Scientist: The site on this HTH luxR-type domain-containing protein from Ralstonia mixes positively charged side chains and polar groups with small hydrophobic patches. How does a nanobody cover it while making up for the hydrogen bonds to water that it displaces?

The target sequence is: MAWPHHPMLTTRQQDILRETAYGKSNAEIAQALNISVETVKTHVRQILMRLEARNRTQLAAMYQQALHHQGRWQ

The starting nanobody is: EVQLVESGGGLVQPGGSLTLSCAASGFTFSNYALAWYRQAPGKKRELVAFIERTGTPNYMDSVKGRFTISRDNAKNSVYLQMNSLRAEDTAVYYCAADSFRSLSTSWGQGTLVTVSS

Colleague: We can compare each mutant with the running best, numbering residues sequentially along each chain rather than by an antibody scheme. Structures and outcomes alike are computed, with no assay behind them.

Scientist: Take A33V in CDR1 with F100V in CDR3. Ala33 only grazes the target's Asn55, and Phe100 its Arg54. Can you tell me whether the pair improves affinity?

Colleague: Yes, predicted affinity improves greatly, and this becomes the running best. Val33 rests against the target's Asn55, while Val100 skims Arg54 and Asn55. Filling space at 33 or shedding a little-used ring at 100 could help, but their effects can't be separated.

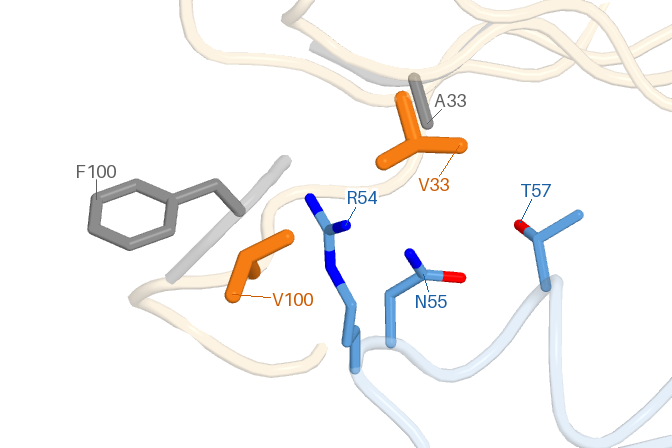
A33V and F100V, with old side chains gray, new ones orange, and target residues Arg54, Asn55 and Thr57 blue. Each close-up shows one of several predicted models, with close polar atoms joined by dashes; the text counts only contacts that most of the models share.

Scientist: Val33 now meets the target's Asn55, and Ala35, also in CDR1, brushes its Thr57. Would switching to V33Q with A35S improve our binder?

Colleague: No, a predicted setback. Gln33 hydrogen-bonds to Asn55 and Ser35 still only brushes Thr57. Despite some new contacts elsewhere, the binder's Glu52 and Asp98 lose hydrogen bonds to target Asn55 and Arg56, respectively. The added polar groups may disturb an existing network.

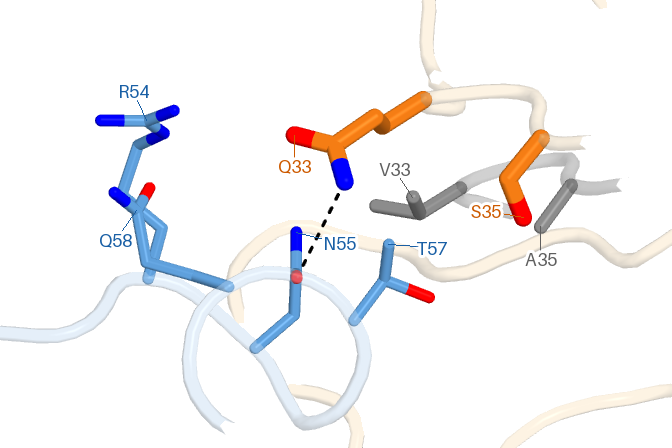
V33Q and A35S beside target Arg54, Asn55, Thr57 and Gln58.

Scientist: Leu103 in CDR3 lies against target Val44 and Arg45, its backbone hydrogen-bonded to Asn26 and Arg56. Is L103F an improvement or a regression?

Colleague: A regression in predicted binding. Phe103 keeps those contacts and reaches target Leu48, while the binder's Trp107 loses its hydrogen bond to the backbone of target Gly23. The ring may shift the fit, though the contacts don't clearly explain the loss.

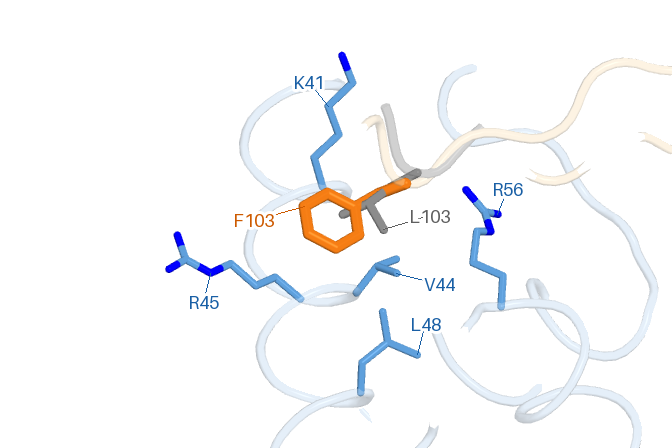
L103F among target Lys41, Val44, Arg45, Leu48 and Arg56.

Scientist: A35Y replaces the CDR1 alanine that just reaches target Thr57. Is that a stronger binder than the running best, or a weaker one?

Colleague: A far weaker one, by prediction. The mutant has no reliable placement on the target, so there are no new contacts to interpret. Tyrosine may simply be too large here.

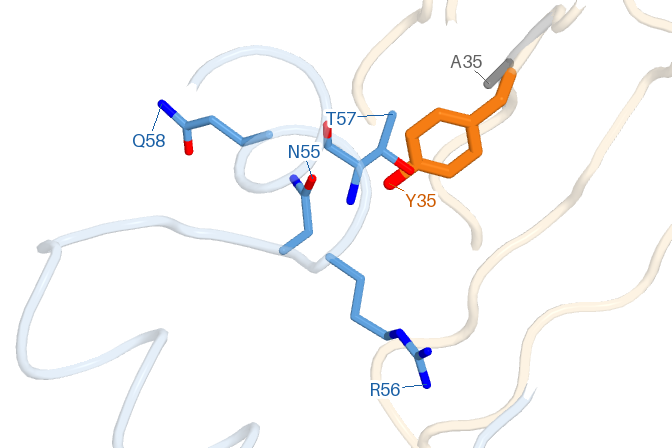
A35Y laid onto the earlier design's pose, with target Asn55, Arg56, Thr57 and Gln58.

Scientist: In CDR3, Asp98 hydrogen-bonds to target Thr57 and the backbone of Arg56 and Thr57, while Leu103 covers Val44 and Arg45. Does D98Q with L103F improve affinity?

Colleague: No, modelled affinity drops sharply. Gln98 leans on target Arg56 without those hydrogen bonds, and Phe103 meets Leu48 and Arg56 but loses the bond to Asn26. L103F alone costs less, so D98Q appears to add damage, plausibly because an amide accepts hydrogen bonds less strongly than a carboxylate.

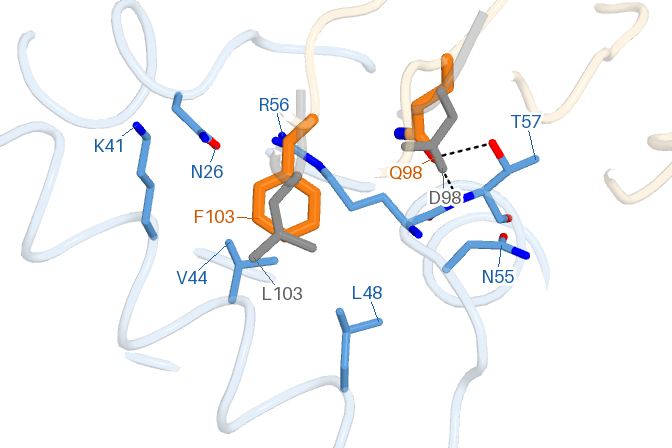
D98Q and L103F with target residues including Asn26, Leu48, Arg56 and Thr57.

Scientist: L103T shortens the leucine lying on target Val44 and Arg45. Would it improve on the running best?

Colleague: No, the prediction is a setback. Thr103 keeps only the backbone hydrogen bond to target Asn26. Threonine is probably too short and polar to cover the patch that leucine reaches.

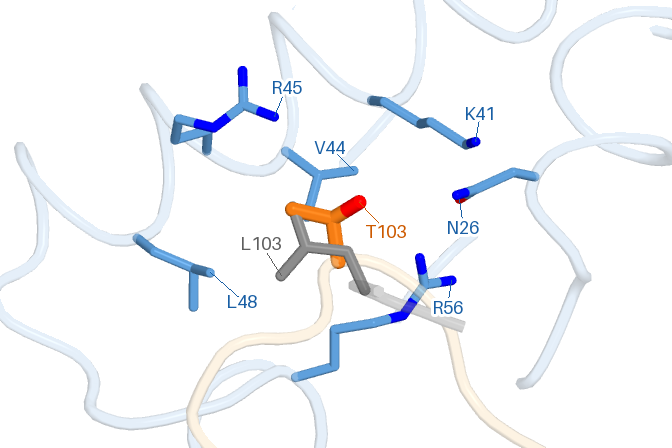
L103T with target residues including Asn26, Val44, Arg45 and Arg56.

Scientist: Thr105 in CDR3 makes only glancing contact with target Arg56. For binding, is T105D an improvement or a regression?

Colleague: A predicted improvement, and it joins A33V and F100V in the running best. Asp105 sits against target Ser25 and Asn26, hydrogen-bonding to the latter's backbone and side chain. The binder's Ser104 gains a bond to target Lys41, although Asp98 and Trp107 lose bonds to the target backbone. The carboxylate probably suits the hydrogen-bond donors of Asn26 and the positive surroundings.

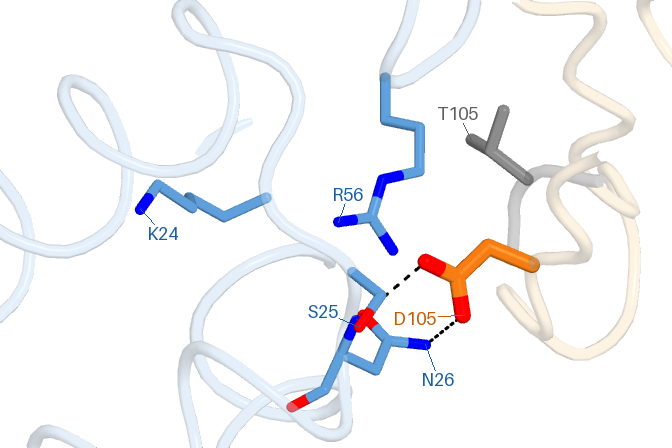
T105D beside target Lys24, Ser25, Asn26 and Arg56.

Scientist: On this background, Leu103 contacts target Lys41 as well as Val44 and Arg45. Does L103T now make a stronger binder or a weaker one?

Colleague: A much weaker one is predicted. Thr103 only rests on target Arg56, without its backbone hydrogen bonds. The binder's Ser104 loses its bond to target Lys41, and Asp105 its bond to the Asn26 side chain. Leucine may therefore position its neighbours too.

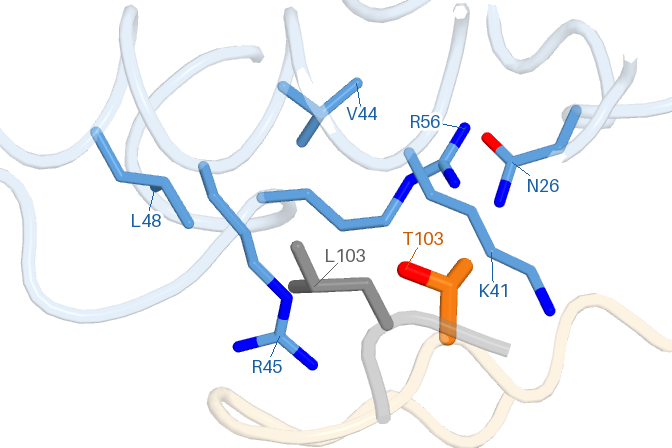
L103T with target residues including Asn26, Lys41, Val44 and Arg56.

Scientist: Phe50 in CDR2 covers target Thr57 and Gln58, and Asp105 engages Ser25 and Asn26. Does F50L with D105L raise affinity?

Colleague: No, computed affinity falls steeply. Leu50 retains target Thr57 but loses Gln58, and Leu105 has only faint contacts, with no bonds to Asn26. Both reduced coverage and lost hydrogen bonding could contribute.

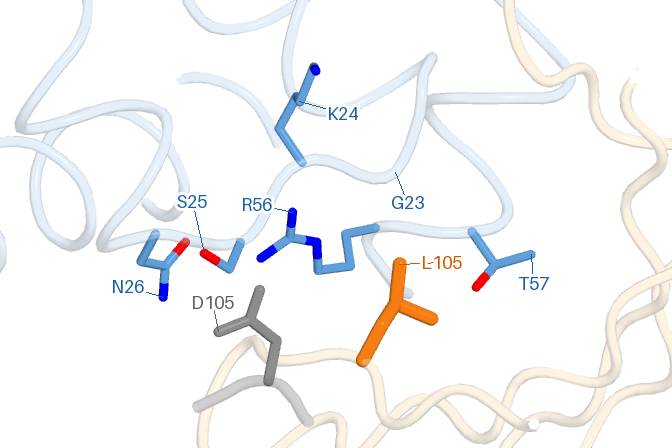
D105L with target residues including Gly23, Ser25, Asn26 and Arg56.

Scientist: F50S with L103Y changes the ring over target Thr57 and Gln58 and the leucine over Lys41, Val44 and Arg45. Would that swap help?

Colleague: No, it is an expected setback. Ser50 hardly reaches target Thr57. Tyr103 trades target Val44 for Leu48 and loses its backbone bond to Arg56. Serine may be too small and tyrosine too bulky, but neither is isolated here.

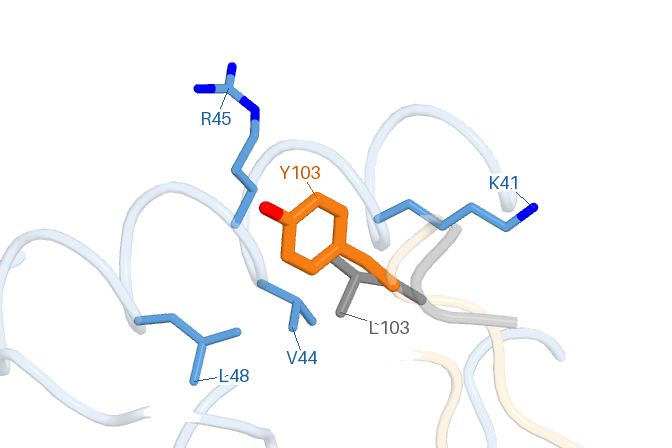
L103Y among target Lys41, Val44, Arg45 and Leu48.

Scientist: In CDR3, Arg101 grazes target Arg45, and Ser102 grazes target Lys41 and Arg45. Is R101Q with S102D an improvement or a regression?

Colleague: Neither; predicted binding is on par, so the running best stays. Gln101 has no consistent contact, and the Asp102 backbone bonds to target Lys41 while the binder's Ser104 loses that partner. Making the loop more negative brings no evident gain, perhaps because these side chains are peripheral.

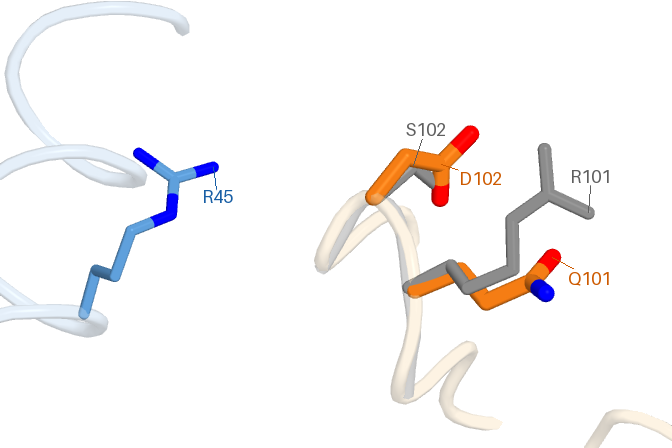
R101Q and S102D near target Arg45.

Scientist: F50H with S102E alters the ring on target Thr57 and Gln58 and the serine skimming target Lys41 and Arg45. Stronger or weaker?

Colleague: Weaker, as modelled. His50 keeps only target Thr57, and Glu102 scarcely meets Lys41. The binder's Asp105 gains a salt bridge to target Arg56, but Leu103 loses Val44. The smaller, more polar ring may be responsible, though Glu102 could contribute.

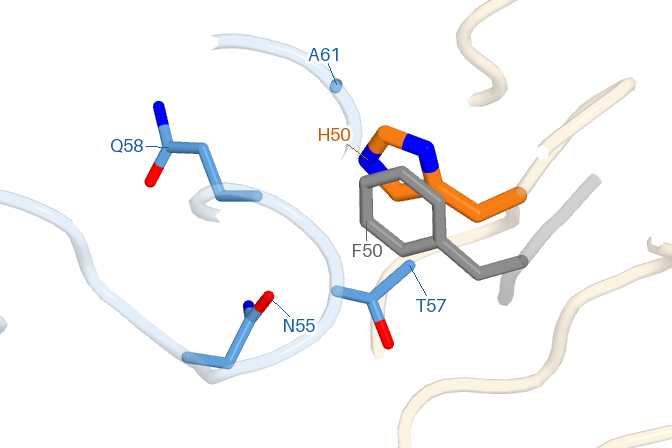
F50H beside target Asn55, Thr57, Gln58 and Ala61.

Scientist: Asp98 rests on target Arg56 and bonds to Thr57, while Ser104, also in CDR3, bonds to Lys41. Does D98W with S104W improve affinity?

Colleague: No, predicted affinity drops heavily. Trp98 still contacts target Arg56 and Trp104 brushes Lys41, but both hydrogen bonds disappear. Large rings are probably poor substitutes for these small polar groups.

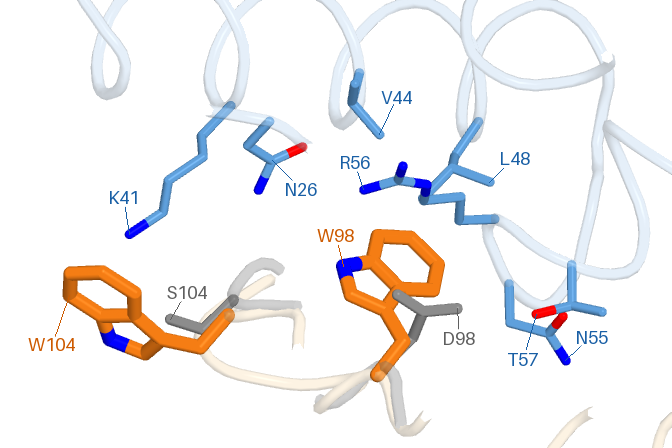
D98W and S104W with target residues including Lys41, Arg56 and Thr57.

Scientist: D98E with S104N changes those same partners of target Thr57 and Lys41. Would adopting it improve our binder?

Colleague: No, it is predicted to be a lateral change and isn't carried forward. Glu98 bonds to target Thr57 and the backbone of Arg56 and Thr57, and Asn104 keeps the bond to Lys41. Extra length seems tolerable when the chemistry is preserved.

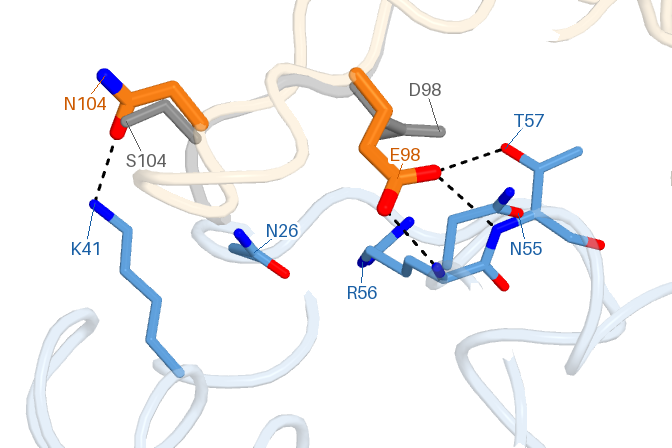
D98E and S104N with target Asn26, Lys41, Asn55, Arg56 and Thr57.

Scientist: D98A alone removes the carboxylate that bonds to target Thr57 beside Arg56. An improvement or a regression?

Colleague: A large regression in computed binding. Ala98 still touches target Arg56, but the Thr57 bond is gone. Other backbone bonds form, yet the binder's Leu103 loses target Asn26 and Lys41. The acid likely anchors the loop as well as making its own contact.

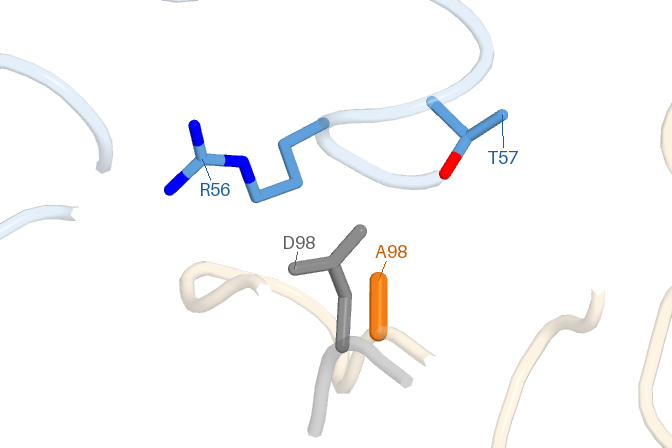
D98A beside target Arg56 and Thr57.

Scientist: S102T adds a methyl group to the serine that skims target Lys41 and Arg45. Is the mutant stronger or weaker?

Colleague: Neither; it is predicted to bind equivalently, and serine stays. Thr102 makes the same faint contacts, so the methyl apparently finds little to engage or obstruct.

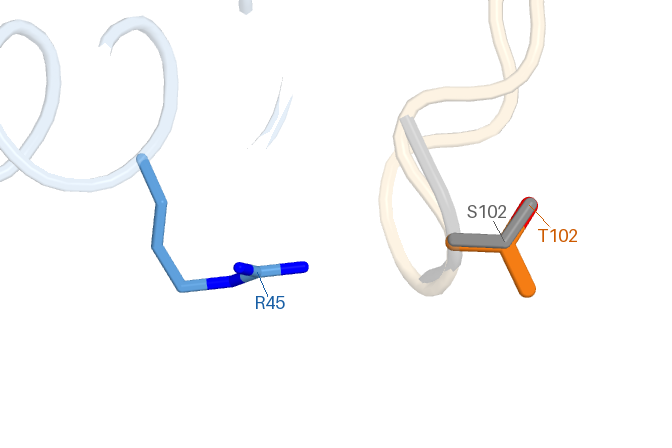
S102T near target Arg45.

Scientist: S104V replaces the serine that hydrogen-bonds to target Lys41. Does affinity improve?

Colleague: No, predicted affinity drops a long way. Val104 loses that bond and only grazes target Ser25, while the binder's Leu103 loses target Asn26 and Lys41. Since asparagine is tolerated alongside D98E, the likely problem is valine's nonpolar, branched side chain.

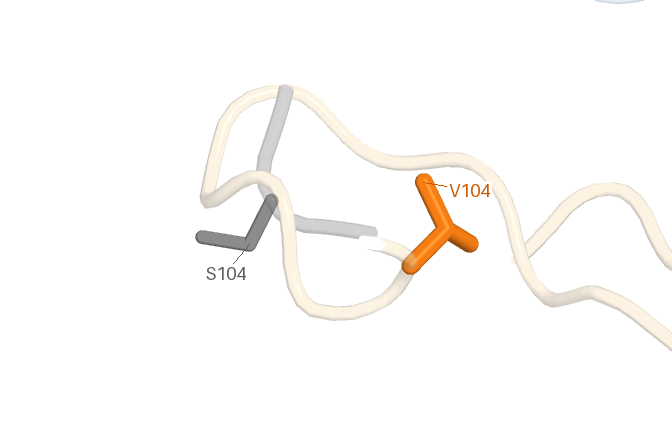
S104V with the old binder laid onto the new pose and no target residue close enough to draw.

Scientist: Which design is best overall?

Colleague: The one carrying A33V, F100V and T105D. Its interface is confidently modelled, and its predicted binding is far better than the start's.

Its sequence is: EVQLVESGGGLVQPGGSLTLSCAASGFTFSNYVLAWYRQAPGKKRELVAFIERTGTPNYMDSVKGRFTISRDNAKNSVYLQMNSLRAEDTAVYYCAADSVRSLSDSWGQGTLVTVSS

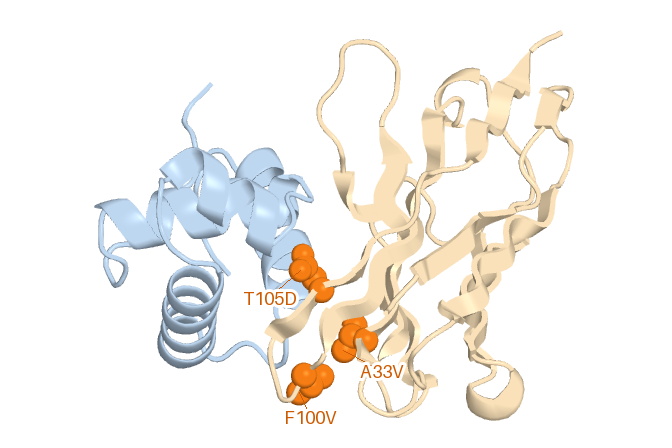
The whole final complex, with the target pale blue, the binder pale orange and side chains that differ from the start as orange spheres.

Scientist: What does this target want from a binder?

Colleague: The predictions favor a CDR3 with well-placed polar groups around a leucine. That means an acid at 98 for target Arg56 and Thr57, leucine at 103 against target Lys41, Val44 and Arg45, a small hydrogen-bonding residue at 104 for Lys41, and aspartate at 105 for Asn26. They also favor valines at 33 and 100 and phenylalanine at 50, although that evidence comes from paired mutations.

Around these, the binder's Glu52 forms a salt bridge with target Arg54, and its framework residues Leu47 and Met60 cover the target helix around Ala61. No mutant tests those positions.

The predictions argue against tyrosine at 35, an aromatic ring or threonine at 103, and hydrophobic replacements at 98, 104 or probably 105. Positions 101 and 102 tolerate some change without gain. Even on this positively charged site, an added acid seems to help only where its side chain has a partner within reach.